Student: A tyrosine on one of the target's strands lies against the third helix of a 64-residue minibinder. The target is a Lar family restriction alleviation protein from an unclassified Butyrivibrio.

Target: MNVTRIEDDRLKPCPFCGEKPWLAQSYAKYGFCSSLDELPEGAEARENRGTEEDPSILWEMKTYRVKCGTSKCFGNHSQYYYLSIDEALKYWNNRV

Starting binder: QSLMDMIRDSLEEIKNEPELRHYFQMLQSWLAKLEAGAASRKEEREIEVRVLEIMISVAEYRLQ

Backbone model:
Amino acid sequence: MNVTRIEDDRLKPCPFCGEKPWLAQSYAKYGFCSSLDELPEGAEARENRGTEEDPSILWEMKTYRVKCGTSKCFGNHSQYYYLSIDEALKYWNNRV
Amino acid sequence: QSLMDMIRDSLEEIKNEPELRHYFQMLQSWLAKLEAGAASRKEEREIEVRVLEIMISVAEYRLQ
């Protein structure tokens, strides 16, 4: 699984440690569907984990969350994954 | 590729990381269950989602 570090100057400092945060772009929202017609909007189909007769297609969505500069910081605790950069920014900055 | 192979690779990657020991123990437990054939098809899918979430968390840990 790949994670991309994105720097964004609009992010306010972490309210717990004061460090500069960063955006983690990844594929952290997952699910399964029986056919490509059932693929959620914005999802990317991966491999069929089922059988040809009983398909179970893994899908993923591109997600974003803000990470504090320090792994042990309380600011990293229990964060949501968002479907856009703007949403991740909005919720992070509203916490301060 | 296969769920068990993903778990084995993840175990090898984090075996020497004290901060990730809780992930290591979870992965070992799931691998043992899968190797024993003790997981239903539904349980395998649930385990796969959790393994993917761990792999993302490990990748984030490496980037800090």

Tutor: That is target Y30. Every structure and effect here is computed by modelling the interface, not measured. The baseline is the best design so far.

Student: In the binder, R45 touches target F32 and S56, E60 pairs with target R65 and K67, L63 meets target V3 and W22, and Q64 bonds to target S71. Does R45V+E60M+L63F+Q64F raise, lower or preserve binding?

Tutor: Lowers it, by prediction, and no reliable pose emerges. Trading polar contacts for greasy side chains may be the cost.

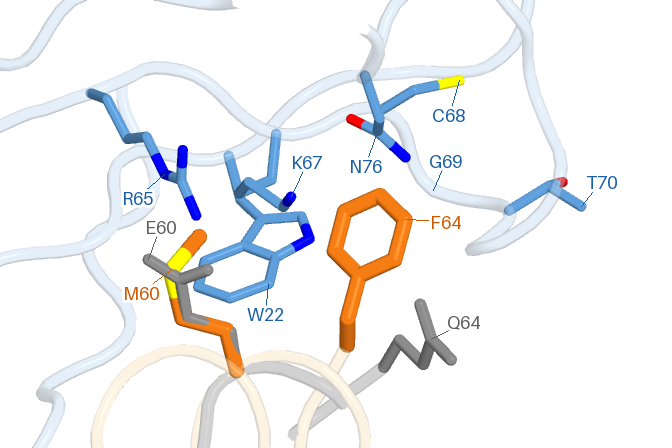
E60M and Q64F overlaid on the earlier pose near target W22, R65 and K67, with old side chains gray, new ones orange and target residues blue. These views use one predicted model apiece and draw its polar contacts as dashes; some don't hold up in repeat predictions, and the text doesn't count them.

Student: Binder R41 forms a salt bridge with target D54. Does R41H make a weaker binder?

Tutor: Stronger, the predictions say, and it becomes the baseline. H41 has no lasting contact and binder R45 loses its own, so the contacts leave this unexplained.

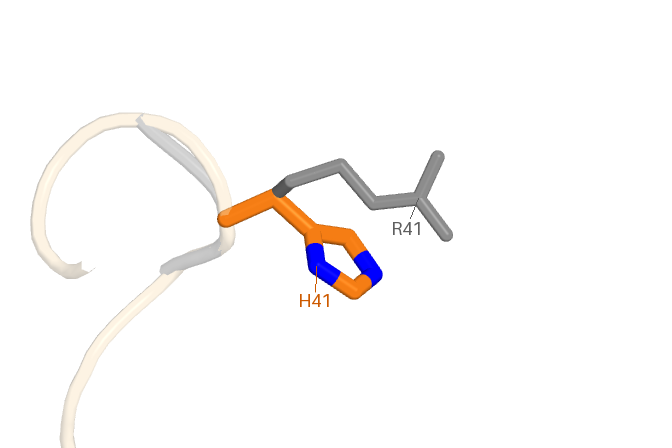
R41H, with the old binder overlaid on the new pose and no target residue close enough to draw.

Student: Binder S57 hydrogen-bonds to target R65. Is S57D a gain, a loss or neutral?

Tutor: A predicted loss, with no dependable pose. An acid beside arginine looks sensible, so the cause is unclear.

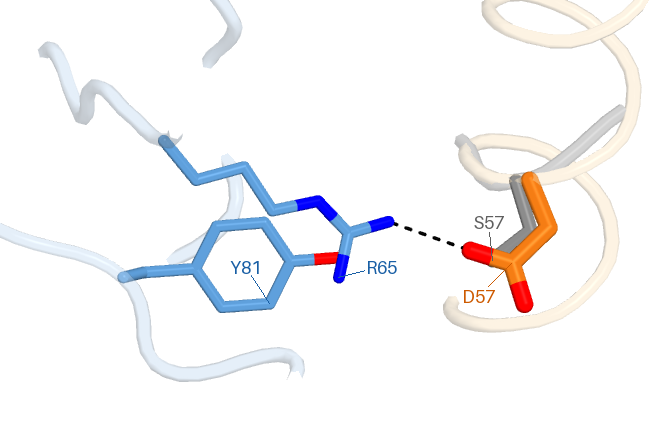
S57D beside target R65 and Y81.

Student: Binder E48 grazes target Y30, while S57, E60 and L63 keep the partners above. What does E48F+S57Q+E60Q+L63D do to binding?

Tutor: Lowers it sharply in the model, leaving the pose uncertain. Neutralizing E60 and putting charge into a hydrophobic patch are both suspects.

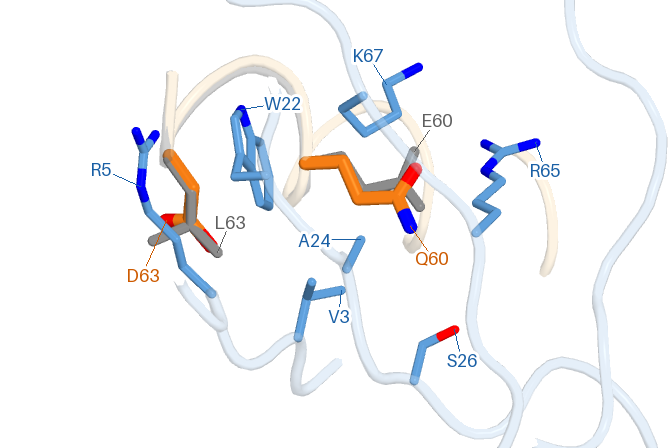
E60Q and L63D overlaid on the earlier pose near target V3, W22, R65 and K67.

Student: Binder I56 touches target M1 and A28, and Q64 touches target T70 and S71. Is I56Q+Q64Y weaker?

Tutor: No, it is predicted stronger and carries forward. Q56 hydrogen-bonds to target Y30 and the Y27 backbone. Y64 lies against target W22 and K67 through S71, bonding to N76 and the C68 backbone. Its broad ring and polar tip seem to suit that hollow, though either mutation could be responsible.

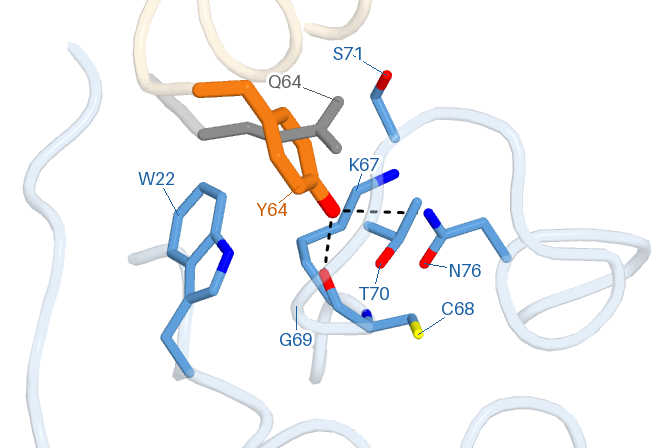
Q64Y among target W22, C68, S71 and N76.

Student: Binder E53 rests on target Y30, and L63 on target V3, R5 and W22. How would you label E53Q+Q56T+L63A+Y64Q, which also replaces both newcomers?

Tutor: Neutral, as modelled, so the baseline stays. A63 and Q64 cover less, but T56 keeps the hydrogen bonds and Q53 adds one to the target A28 backbone, perhaps compensating.

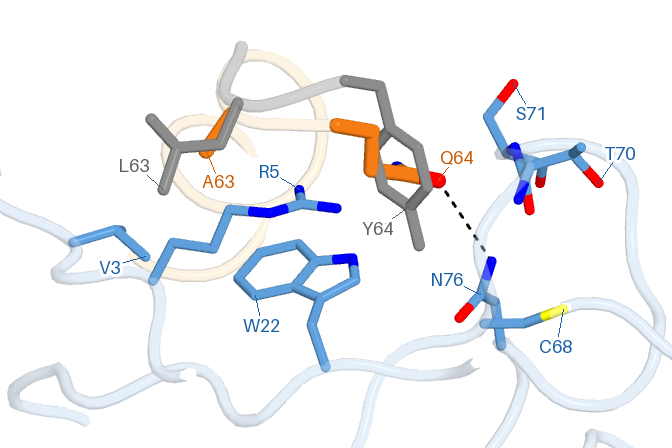
Y64Q and L63A near target V3, W22 and S71.

Student: Binder E13 has no regular partner, A59 touches target V3, and Q56 and Y64 sit as before. Which way does E13V+Q56N+A59D+Y64Q move binding?

Tutor: Far down, in the prediction. N56 switches to target S26 and Y81, Q64 retreats to target S71, and D59 puts charge against target M1 and V3, probably a poor match.

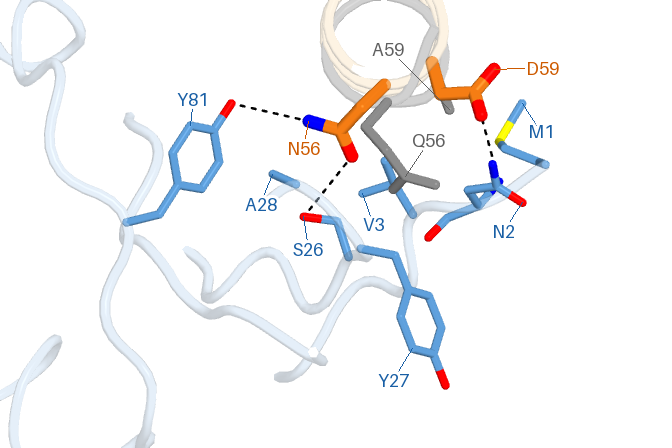
Q56N and A59D near target M1, V3, S26 and Y81.

Student: Binder L52 nestles against target Y30 and L58, and Y64 fills its hollow. Does L52I+Y64K weaken binding?

Tutor: Yes, greatly, by prediction, with no trustworthy pose. Lysine lacks the ring, and isoleucine's branching may fit poorly.

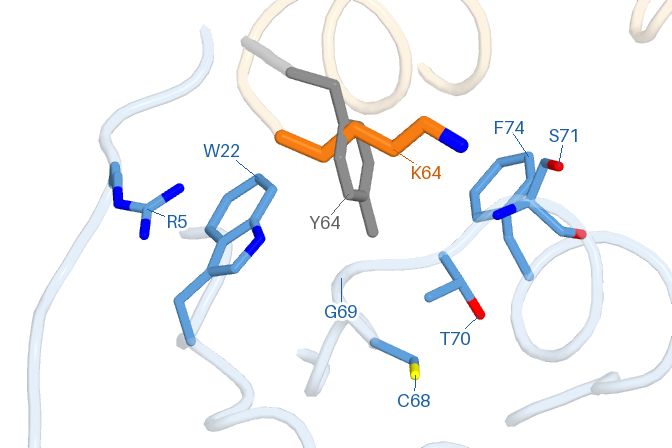
Y64K near target W22, C68 and S71.

Student: Binder E60 touches target V3 and A24 and pairs with R65 and K67. Gain, loss or neutral for E60D?

Tutor: A computed loss. D60 bonds to target S26 and Y81 but gives up both salt bridges, suggesting that reach matters as well as charge.

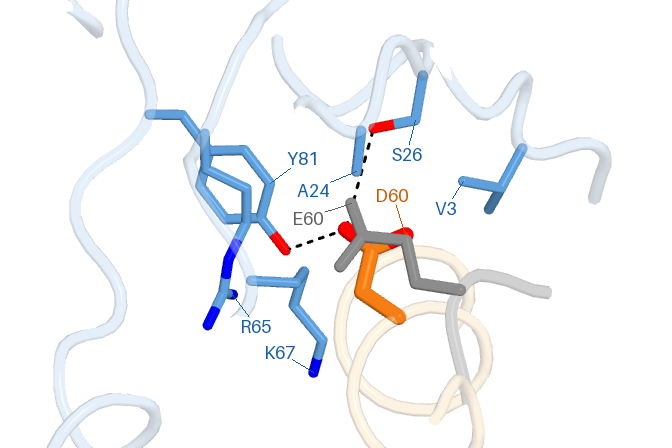
E60D near target S26, R65, K67 and Y81.

Student: Binder V49 touches target Y30 and F32, and Q56 bonds to target Y27 and Y30. Does V49I+Q56T raise or lower binding?

Tutor: Raises it in the model, giving a new baseline. I49 meets the same rings, and T56 keeps the Y27 backbone bond. Perhaps the fit is snugger, but the contacts say little.

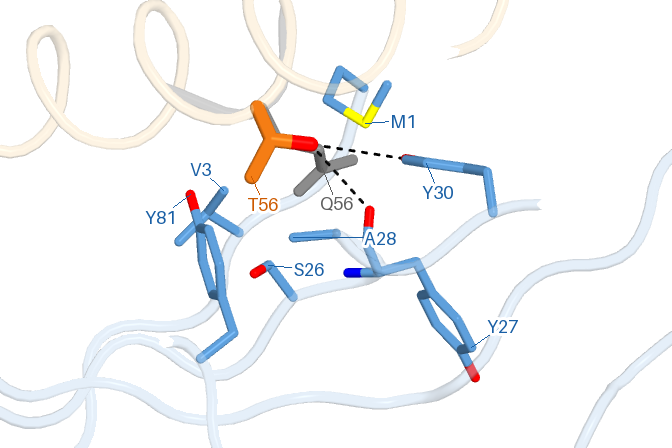
Q56T near target Y27, A28 and Y30.

Student: Binder R45 touches target F32 and S56, and A59 touches target M1 and V3. Is R45K+A59G a weaker binder?

Tutor: Yes, predicted much weaker. K45 keeps similar contacts, but G59 hardly reaches V3 and the pose shifts. Glycine may loosen the helix.

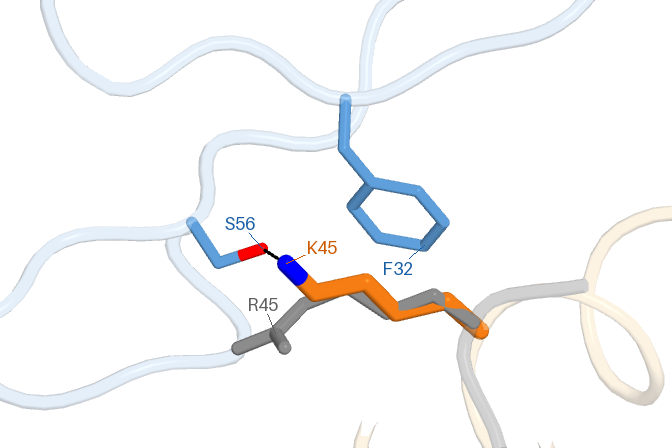
R45K beside target F32 and S56.

Student: Binder Q25 and H41 lack lasting contacts, I49 meets target Y30 and F32, and S57 bonds to target R65. Your label for Q25S+H41R+I49A+S57D?

Tutor: A large predicted gain, and the new baseline. R41 regains target D54, D57 forms a salt bridge with target R65, A49 touches only Y30, and S25 makes no contact. Alanine may let the helix settle closer. Since S57D alone and arginine at 41 each fared worse earlier, context seems to matter.

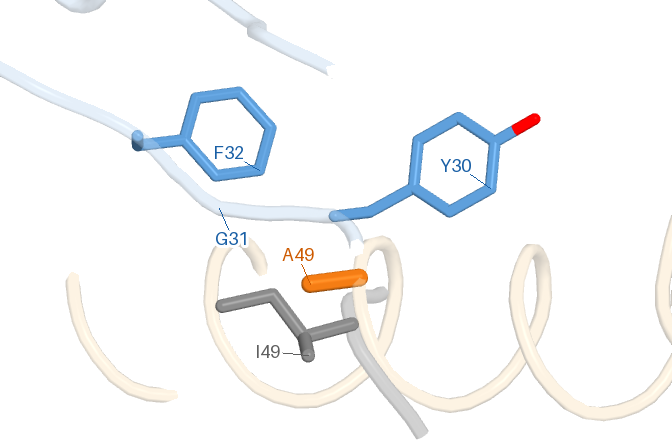
I49A beside target Y30, G31 and F32.

Student: Binder Y61 leans on target S71. What does Y61I do to binding?

Tutor: Lowers it steeply, as computed. I61 loses that contact, and binder E19 loses its bond to S71. The ring may brace this end of the interface.

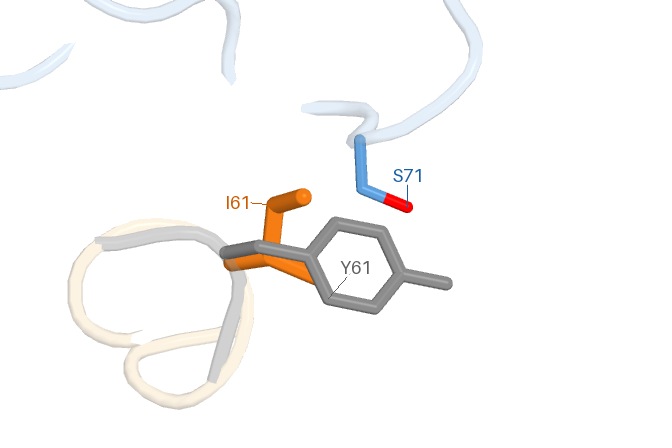
Y61I beside target S71.

Student: Binder R50 bonds to the target Y30 backbone, close to the like-charged K29. A59 skims target M1 and V3, E60 holds its salt bridges, and Y61 meets S71. Is R50D+A59L+E60I+Y61H weaker?

Tutor: Much weaker, by prediction. The binder sits differently, with I60 on target H77 and S78, and H61 around target Y80. Losing the E60 and Y61 contacts plausibly unmoors it.

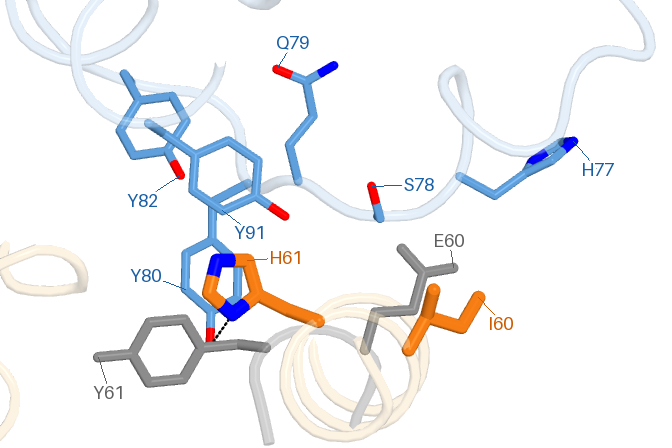
E60I and Y61H near target H77, S78 and Y80, with the old binder overlaid on the new pose.

Student: Binder E19 touches target S71 and K72, while E60, L63 and Y64 surround target W22 and its neighbors. Gain, loss or neutral for E19D+E60W+L63Q+Y64V?

Tutor: A large predicted loss, without a credible pose. Charge pairing and hydrophobic cover presumably go together, so blame cannot be assigned.

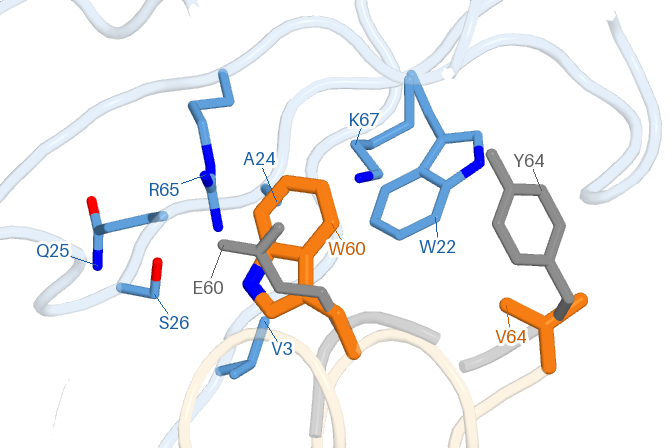
Y64V and E60W overlaid on the earlier pose near target W22, R65 and K67.

Student: Binder R50, L52 and E53 gather around target Y30, and M55 touches target M1. Does R50I+L52M+E53Q+M55I raise, lower or preserve binding?

Tutor: Lowers it greatly in the model. I55 keeps M1, but I50 loses contact, M52 leaves target L58, and Q53 turns to target Y81. The hold around Y30 seems to loosen.

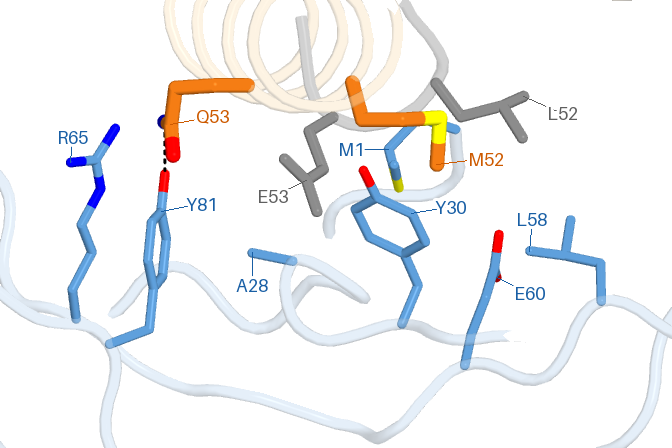
E53Q and L52M near target Y30, L58 and Y81.

Student: Binder E48 pairs with target R49, A49 and E53 touch target Y30, and T56 bonds to target Y27. Does E48Y+A49Y+E53N+T56F weaken binding?

Tutor: Yes, by a wide predicted margin. The new rings find contacts, including target Y30 and F32, but the salt bridge and Y27 bond disappear. Their bulk may be too much here.

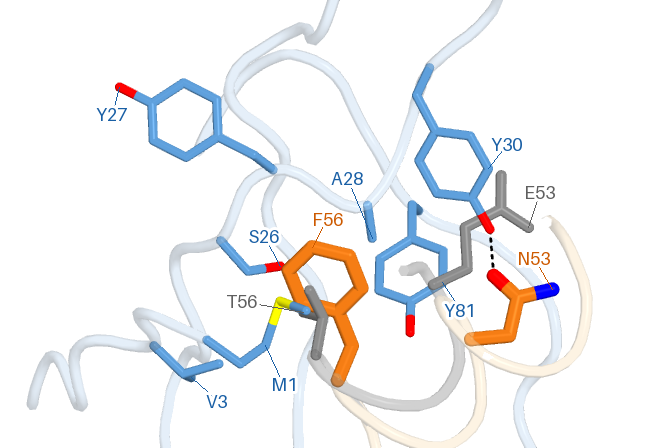
T56F and E53N near target M1, Y27 and Y30.

Student: Binder R41 again pairs with target D54. How would you label R41Y?

Tutor: A large computed loss. Y41 finds no partner. The missing salt bridge cannot be the whole story, since histidine also lacked it and helped an earlier baseline.

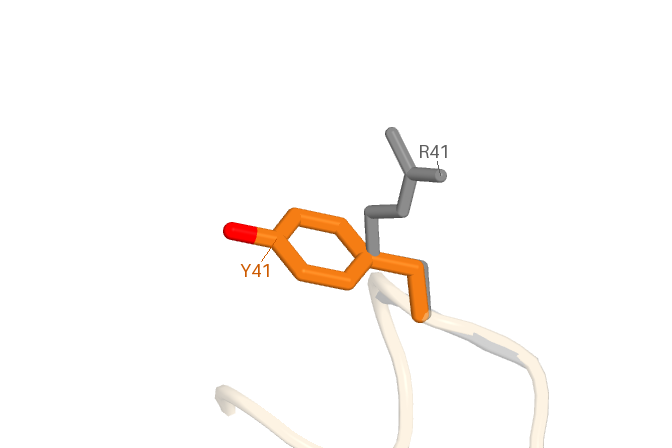
R41Y, with the old binder overlaid on the new pose and no target residue near enough to show.

Student: Binder A49 and E53 meet target Y30, D57 pairs with target R65, and L63 touches target V3, R5 and W22. Which way does A49Y+E53F+D57E+L63M move binding?

Tutor: Far down, the model predicts. E57 and M63 keep those partners, while F53 no longer rests on target K29 and Y30, and binder R45 loses target R49. Crowding by Y49 and F53 is a possible cause.

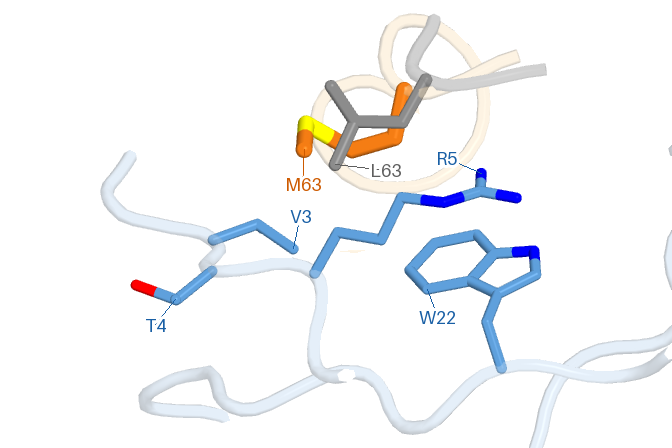
L63M beside target V3, R5 and W22.

Student: Which design comes out best?

Tutor: The one carrying Q25S+V49A+I56T+S57D+Q64Y, with R41 restored. It is predicted to bind far better than the start, through a confidently modelled interface.

Final binder: QSLMDMIRDSLEEIKNEPELRHYFSMLQSWLAKLEAGAASRKEEREIEARVLEIMTDVAEYRLY

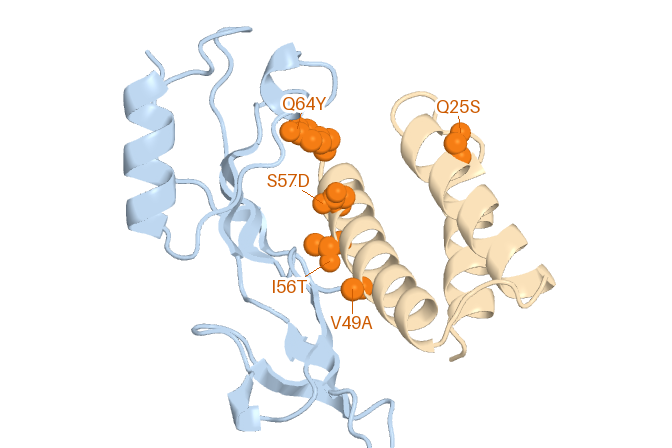
The final complex, with the target pale blue, the binder pale orange and side chains that differ from the start as orange spheres.

Student: So what does this target want?

Tutor: The predictions favor a helix with acids facing target R65 and K67: a long glutamate at binder position 60 and, in the final context, aspartate at 57. They favor tyrosine at 61 against target S71 and, in the final design, arginine at 41 toward target D54.

With less certainty, because these positions changed only in groups, they favor tyrosine at 64 beside target W22 and leucine at 52 and 63 on hydrophobic patches. Around target Y30 they favor a small residue at 49, R50 and E53 for backbone bonds, and threonine at 56 reaching target Y27. They argue against shortening E60, removing the Y61 ring and, more tentatively, putting bulky aromatics around Y30 or replacing A59 with glycine or an acid.